Q: What is the target?

A: The large subunit of 3-isopropylmalate dehydratase from Pseudomonas, possibly just one domain of it.

Q: Here is its sequence: MRSILAVLSLLALAGCSSVPSDEVQPVPEKRLLAYQQATAHSTQLTVERDTGFLGAGCFVAFSIDRQLVARIGASESASFHVPPGTHVVGIGIDEEGDGLCSKGYLRRELAVTLAAGETGRFRILSDNRIGYDIRQLD

And the starting design, a 76-residue minibinder: DEEEQRIVRAVLDDLLFIYQSLQGSPDLTPQQKEEIERIFRRYYEKLKKAEKGGDVDEAVRLFGEAAKLVERVLEQ

Predicted starting complex, target first:
Amino acid sequence: MRSILAVLSLLALAGCSSVPSDEVQPVPEKRLLAYQQATAHSTQLTVERDTGFLGAGCFVAFSIDRQLVARIGASESASFHVPPGTHVVGIGIDEEGDGLCSKGYLRRELAVTLAAGETGRFRILSDNRIGYDIRQLD
Amino acid sequence: DEEEQRIVRAVLDDLLFIYQSLQGSPDLTPQQKEEIERIFRRYYEKLKKAEKGGDVDEAVRLFGEAAKLVERVLEQ
């Protein structure tokens, strides 16, 4: 019982789930690493990270098909052009992050199937029980 | 002022993100996780006080201190 009760107490004190941002800014180009050009028959995939102070926190690594495609800060969004079909989107630790931003563990993945012309929309959020997560909106 | 309080809150949110990601790590021992919890709990309280006063310089200093202590735990 030594640390489990104290860990739960800390989580309860920090306790709020994140909320969507009212003021979303685009991820700067230097942190957009792939899938930025439309191709014939491409579909669109968008991601938005819940609110926080822009530029102050750790980035979250965003991947498509386990390829790093962006480093996303709080209250930021990005769009990607991917082929139609099934993709795996995911979030992870920012390995280029300063200090401890690169030292932990985060892995959440989900599959999405997109038809030509369809837009997949995703949200990066924190939950008071499970930490950071990614969910599809629609 | 309110902008300074928001900046300190962002530092606090960073601390909480880092804490959660470290606690989820399969590479850390229970002893390391316990030590990290004690560090973050103490600095969380100090950062909440700094947030109330909008003290950005103190928040940055506190975060740096917490980070150094956590890095030492990771080297064990």
């Amino acid at each position: 019982m030594r640390s489990i009760l104290a860990v739960l107490s800390l989580l309860a004190l920090a306790g709020c789930s994140s909320v969507p941002s009212d003021e979303v800014q685009p991820v700067p180009e230097k942190r957009l690493l792939a899938y930025q050009q439309a191709t014939a028959h491409s579909t669109q995939l968008t991601v938005e990270r819940d609110t926080g102070f822009l530029g102050a926190g750790c980035f979250v690594a965003f991947s498509i098909d386990r390829q790093l495609v962006a480093r996303i800060g709080a209250s930021e969004s990005a769009s990607f052009h991917v082929p139609p079909g099934t993709h795996v989107v995911g979030i992870g630790i920012d390995e280029e992050g300063d200090g401890l931003c690169s030292k932990g563990y985060l892995r959440r993945e989900l599959a999405v199937t997109l038809a030509a012309g369809e837009t997949g929309r995703f949200r990066i959020l924190s939950d008071n029980r499970i930490g950071y997560d990614i969910r599809q909106l629609d | 002022d309110e902008e300074e309080q928001r900046i300190v809150r962002a530092v606090l949110d960073d601390l909480l993100f880092i804490y959660q990601s470290l606690q989820g790590s399969p590479d850390l021992t229970p002893q390391q996780k316990e030590e990290i919890e004690r560090i973050f709990r103490r600095y969380y309280e100090k950062l909440k006080k700094a947030e109330k006063g909008g003290d950005v310089d103190e928040a940055v200093r506190l975060f740096g201190e917490a980070a150094k202590l956590v890095e030492r735990v990771l080297e064990q």

Where does it sit?

A: Mainly, its first helix lies against target C58, V60, L100, Y132 and the K103 to Y105 loop, while its third helix also meets target L100. Every structure and outcome here is computed, not measured.

Q: Consider F40->I/L74->N. Binder F40 has no steady contact, and L74 grazes target L100 and K103. Does the pair raise, lower or preserve predicted binding?

A: It lowers it, and the variant has no reliable pose. Either swap may disturb the binder's own packing, but their effects cannot be separated.

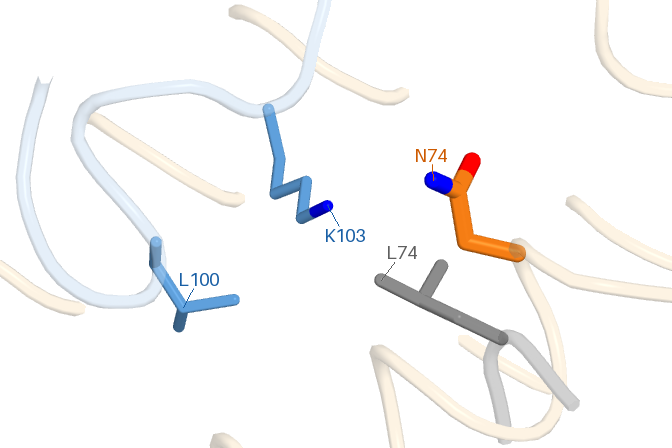
L74->N near target L100 and K103, with the old side chain gray, the new one orange and target residues blue. Dashes in these pictures mark polar contacts in a single prediction; the text goes by what most predictions agree on, which may be fewer bonds.

Q: Binder I18 packs against target C58 and L100. With I18->L, would binding get stronger?

A: No, it is predicted to weaken, and the placement becomes uncertain. Leucine is similarly hydrophobic, so this patch probably prefers isoleucine's shape.

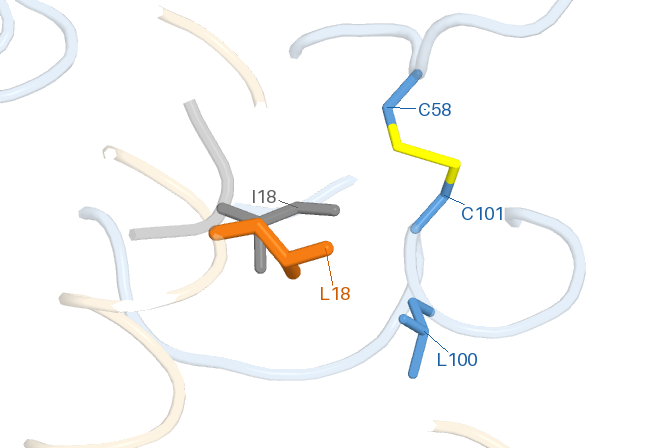
I18->L beside target C58, L100 and C101.

Q: Binder S21 rests on target G104 and shares a backbone hydrogen bond with target Y105. Does S21->A improve recognition?

A: Yes, predicted recognition improves, making this the running best. A21 keeps both contacts, and the pose shifts, bringing binder S25 onto target G104 and binder E71 onto target L100. Alanine likely helps by favoring the helix while staying small.

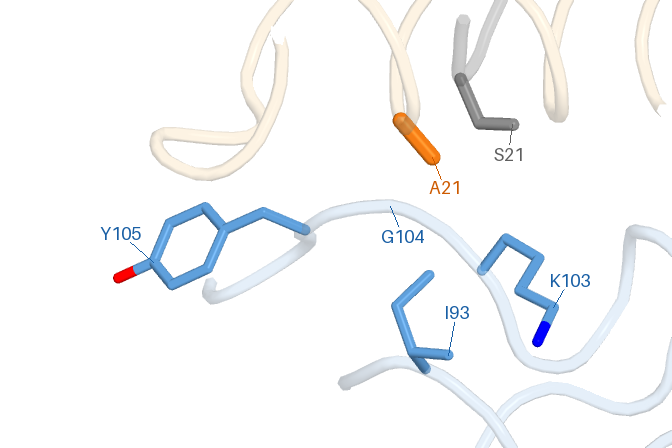
S21->A with target I93, K103, G104 and Y105.

Q: Binder R6 makes no lasting target contact. Is R6->F predicted to strengthen or weaken binding?

A: To weaken it, with no dependable pose. The contacts do not explain why.

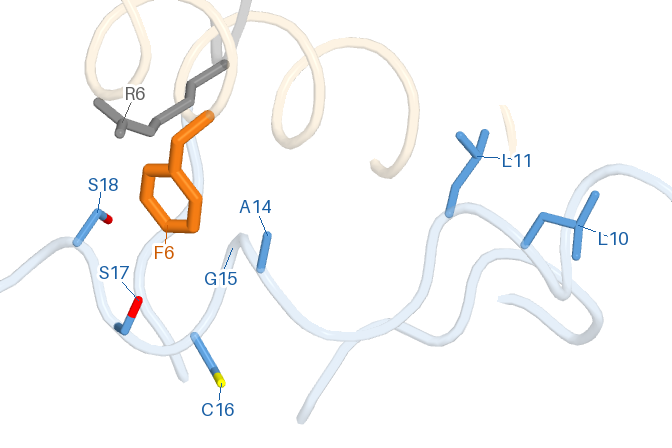
R6->F with target L10, L11 and A14 through S18.

Q: Binder A21 lies against target G104 and bonds to the backbone of target Y105. Is A21->L harmful or helpful?

A: Harmful, the predictions suggest, and no clear pose emerges. Where two backbones approach this closely, leucine probably lacks room.

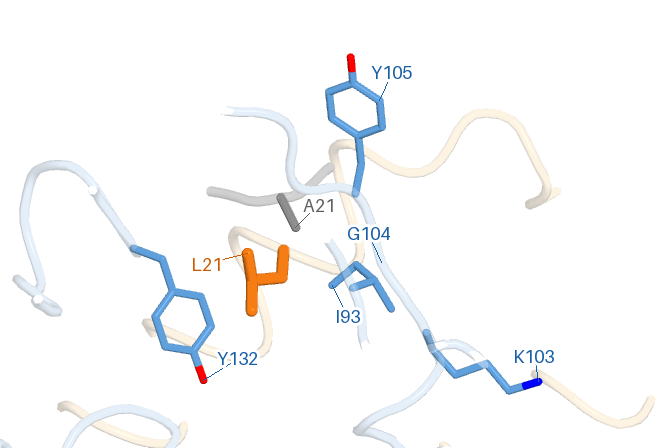
A21->L with target I93, K103, G104, Y105 and Y132.

Q: Binder A10 packs against target G52 and F53. What does A10->L do to affinity?

A: It reduces predicted affinity and leaves the docking unresolved. A bulkier side chain may hold the helix away from this target loop.

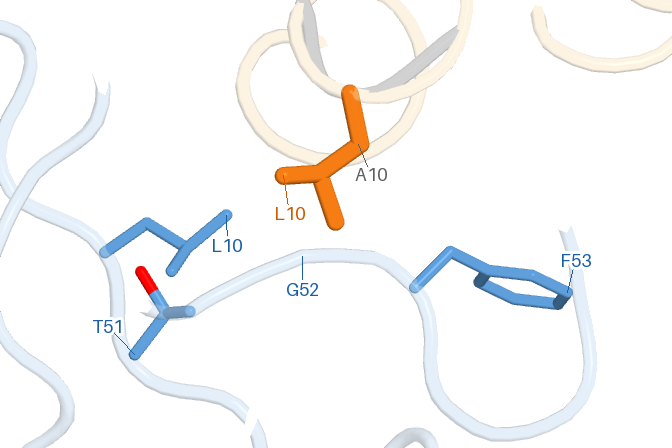
A10->L, laid onto the earlier pose, with target L10, T51, G52 and F53.

Q: Consider L16->V/L74->K. Binder L16 brushes target C16, and L74 now rests on target K103. Does predicted binding rise, fall or hold?

A: It falls sharply, with no trustworthy pose. Valine suits helices less well, and lysine could repel target K103, but either swap might be responsible.

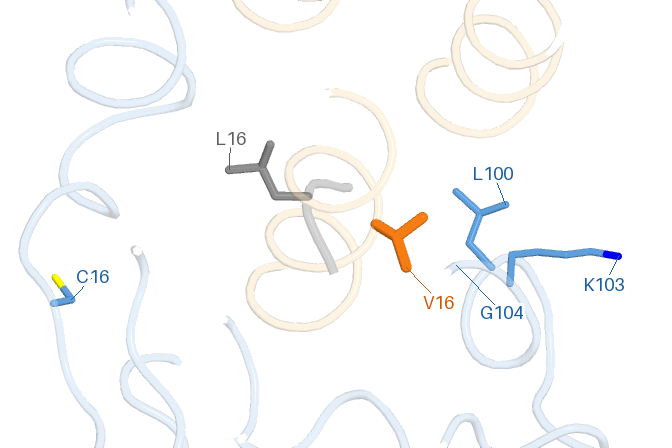
L16->V with target C16, L100, K103 and G104.

Q: Binder L22 leans on target K103. Would L22->S make binding stronger?

A: No, it is predicted to be far weaker, and the binder finds no settled position. Serine is probably too short and polar to cover the hydrocarbon stretch of that lysine.

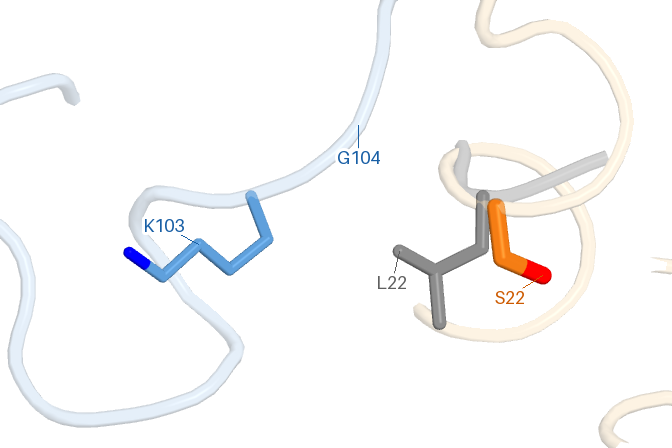
L22->S, laid onto the earlier pose, with target K103 and G104.

Q: Back at binder A21, against target G104 and Y105, does A21->P improve recognition?

A: No, predicted recognition worsens greatly, without a convincing pose. Proline lacks an amide hydrogen and tends to kink helices, which could spoil the backbone pairing with target Y105.

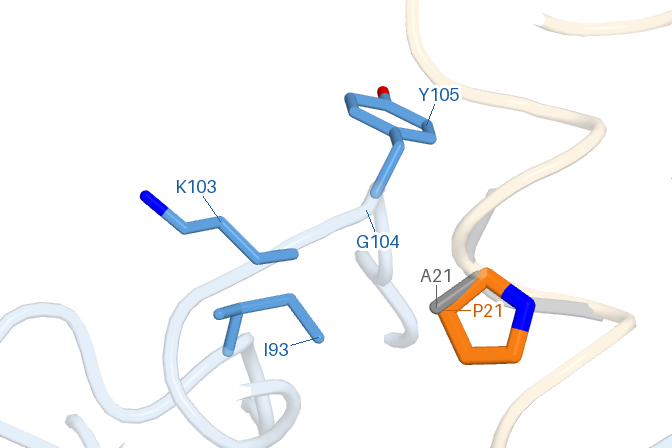
A21->P with target I93, K103, G104 and Y105.

Q: Binder A10 still sits on target G52 and F53. Is A10->G predicted to strengthen or weaken binding?

A: To strengthen it greatly, so it joins S21->A in the running best. G10 only skims those residues, but the pose shifts: binder V11 and V60 reach target F53, and binder D13 hydrogen-bonds to target S126. With glycine ahead of alanine and leucine behind it, less bulk here seems to let the helix settle closer.

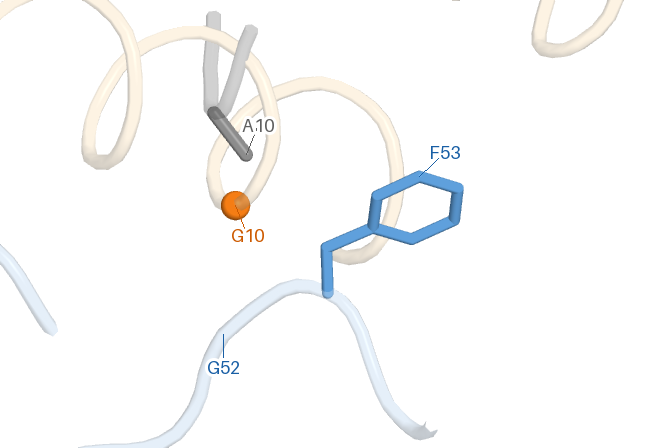
A10->G beside target G52 and F53.

Q: Binder Q20 packs against target L106, G131 and Y132, and hydrogen-bonds to the backbone of that tyrosine. Is Q20->L harmful or helpful?

A: Very harmful, by the prediction. L20 only grazes target N128 through G131. The pose moves, and although binder D14 gains target F53, binder F17 loses target V60. Leucine cannot make glutamine's side-chain hydrogen bond, which likely anchors the helix.

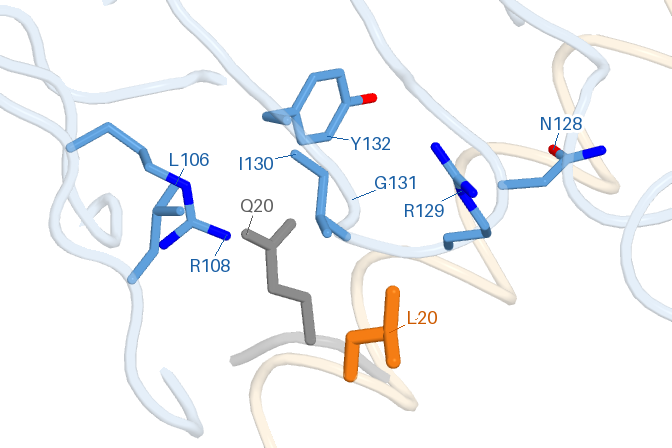
Q20->L with target L106, R108 and N128 through Y132.

Q: Binder D13 hydrogen-bonds to target S126 and, through its own backbone, to target Y132, while binder F40 has no steady contact. What does D13->Q/F40->Y do to affinity?

A: It raises predicted affinity, and both swaps enter the running best. Q13 keeps those bonds, adds one to the backbone of target C16 and packs against target S18. Y40 just brushes target N128, and binder L16 gains target Y132. Glutamine's longer reach and hydrogen-donating amide are a plausible cause, but neither swap appears alone.

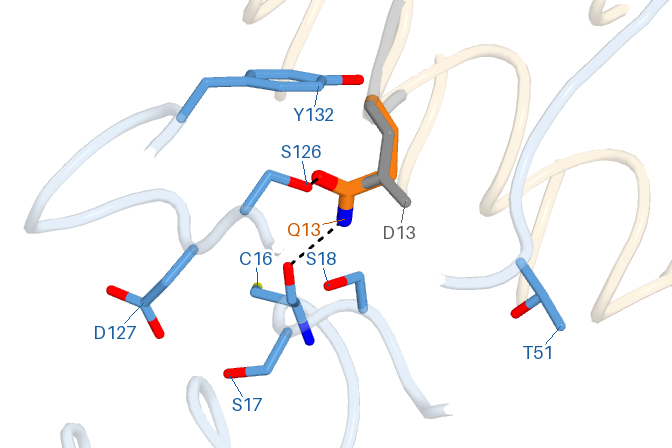
D13->Q with target C16, S17, S18, T51, S126, D127 and Y132.

Q: Consider L16->I/G24->E. Binder L16 packs against target D127, G131 and Y132, and G24 lightly touches target Y105. Is predicted binding raised, lowered or preserved?

A: Lowered. E24 forms a salt bridge with target R108, while I16 keeps target D127 and G131, adds C16 and N128, and loses Y132. That loss may outweigh the salt bridge, though this pair cannot settle it.

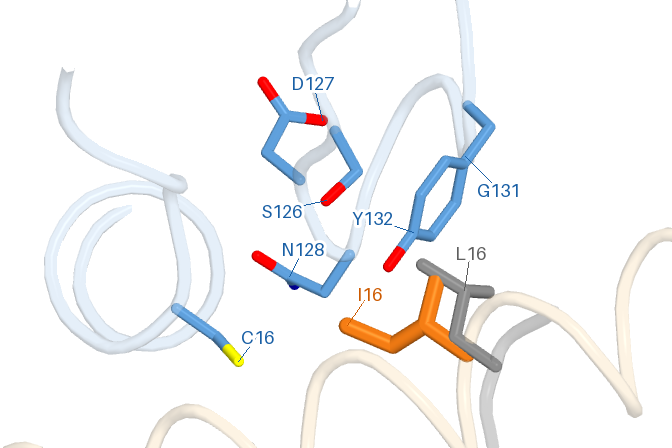
L16->I with target C16, S126, D127, N128, G131 and Y132.

Q: Binder E51 has no lasting contact, and V70 rests on target L100. With E51->D/V70->I, would binding get stronger?

A: No, predicted binding stays about the same, and the running best stands. D51 still has no steady partner and I70 still meets target L100, so both conservative swaps seem tolerated.

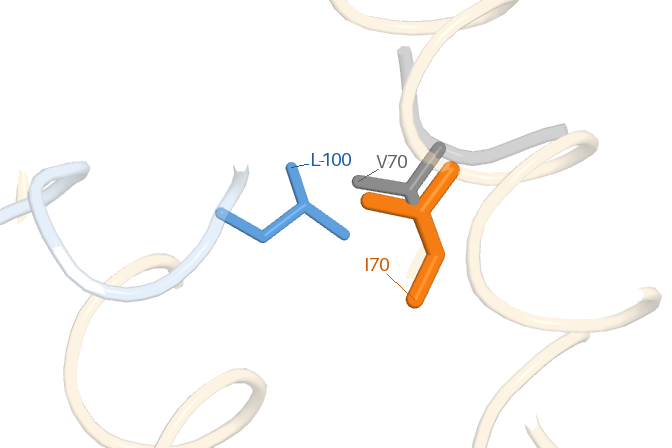
V70->I beside target L100.

Q: Does L16->I alone, replacing the leucine against target D127, G131 and Y132, improve recognition?

A: No, predicted recognition worsens. I16 meets target N128 and G131 but gives up D127 and Y132, and binder Q13 loses its bond to target C16. Branching next to the backbone probably fits poorly here, consistent with the earlier isoleucine and valine variants.

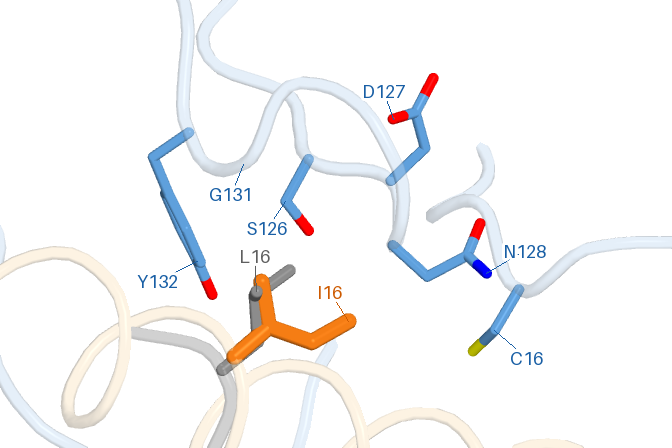
L16->I with target C16, S126 through N128, G131 and Y132.

Q: Binder D14 now only skims target R49, F53, A56 through C58 and Y132, and binder S25 rests on target G104. Is D14->T/S25->L predicted to strengthen or weaken binding?

A: To weaken it greatly. T14 hydrogen-bonds to the backbone of target A56 and L25 stays on target G104, but the pose shifts and binder Q13 loses its bond to target C16. Either threonine's branching or leucine's bulk could be displacing the helix.

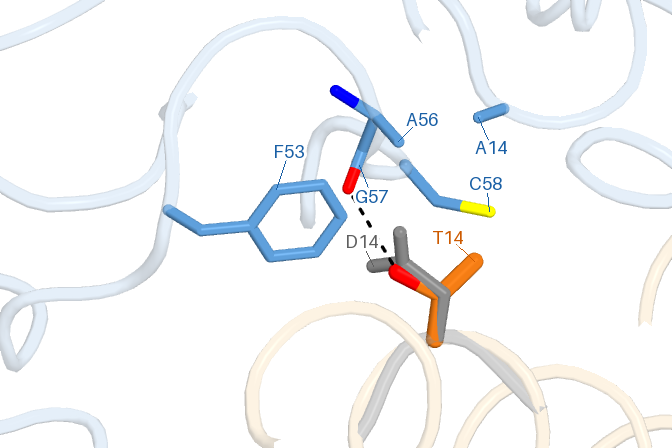
D14->T, with the old binder laid onto the new pose, near target A14, F53, A56, G57 and C58.

Q: Which design comes out best overall?

A: The one carrying A10->G/D13->Q/S21->A/F40->Y. It is predicted to bind far better than the start, with a confidently modelled interface.

Its sequence is: DEEEQRIVRGVLQDLLFIYQALQGSPDLTPQQKEEIERIYRRYYEKLKKAEKGGDVDEAVRLFGEAAKLVERVLEQ

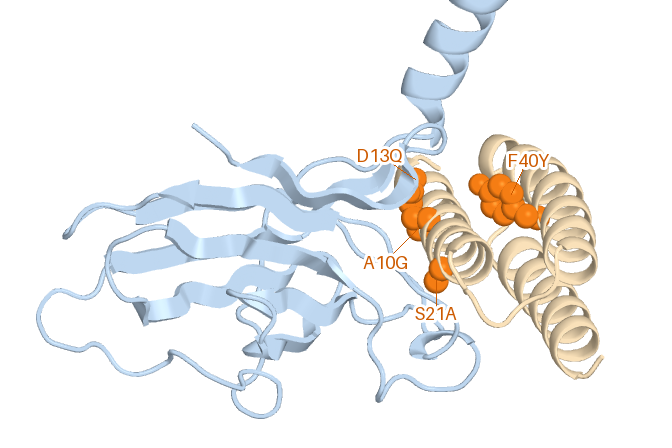
The whole final complex, target pale blue and binder pale orange, with side chains that differ from the start as orange spheres.

Q: What does this target want from a binder?

A: The predictions favor a closely seated first helix with a hydrophobic center. Binder F17 lies against target C58, V60, I93, L106 and Y132, though no variant probes it. Around it they favor isoleucine at 18 for target C58 and L100, leucine at 16 for target G131 and Y132, and leucine at 22 for target K103.

They also favor very small residues where the helix meets target loops: glycine at binder position 10 and alanine at 21. Hydrogen bonds come from binder Q20, to the backbone of target Y132, and Q13, to target C16 and S126, although Q13's benefit appears only together with Y40. On the other helices, binder Y44 bonds to target N128, K48 bonds to the backbone of target G15, and V70 and E71 rest on target L100.

The predictions disfavor bulk at binder positions 10 and 21, proline at 21, serine at 22, leucine at 20 and phenylalanine at 6. Even exchanging leucine and isoleucine at 16 or 18 lowers predicted binding, and a new salt bridge or hydrogen bond may not help if existing contacts slip.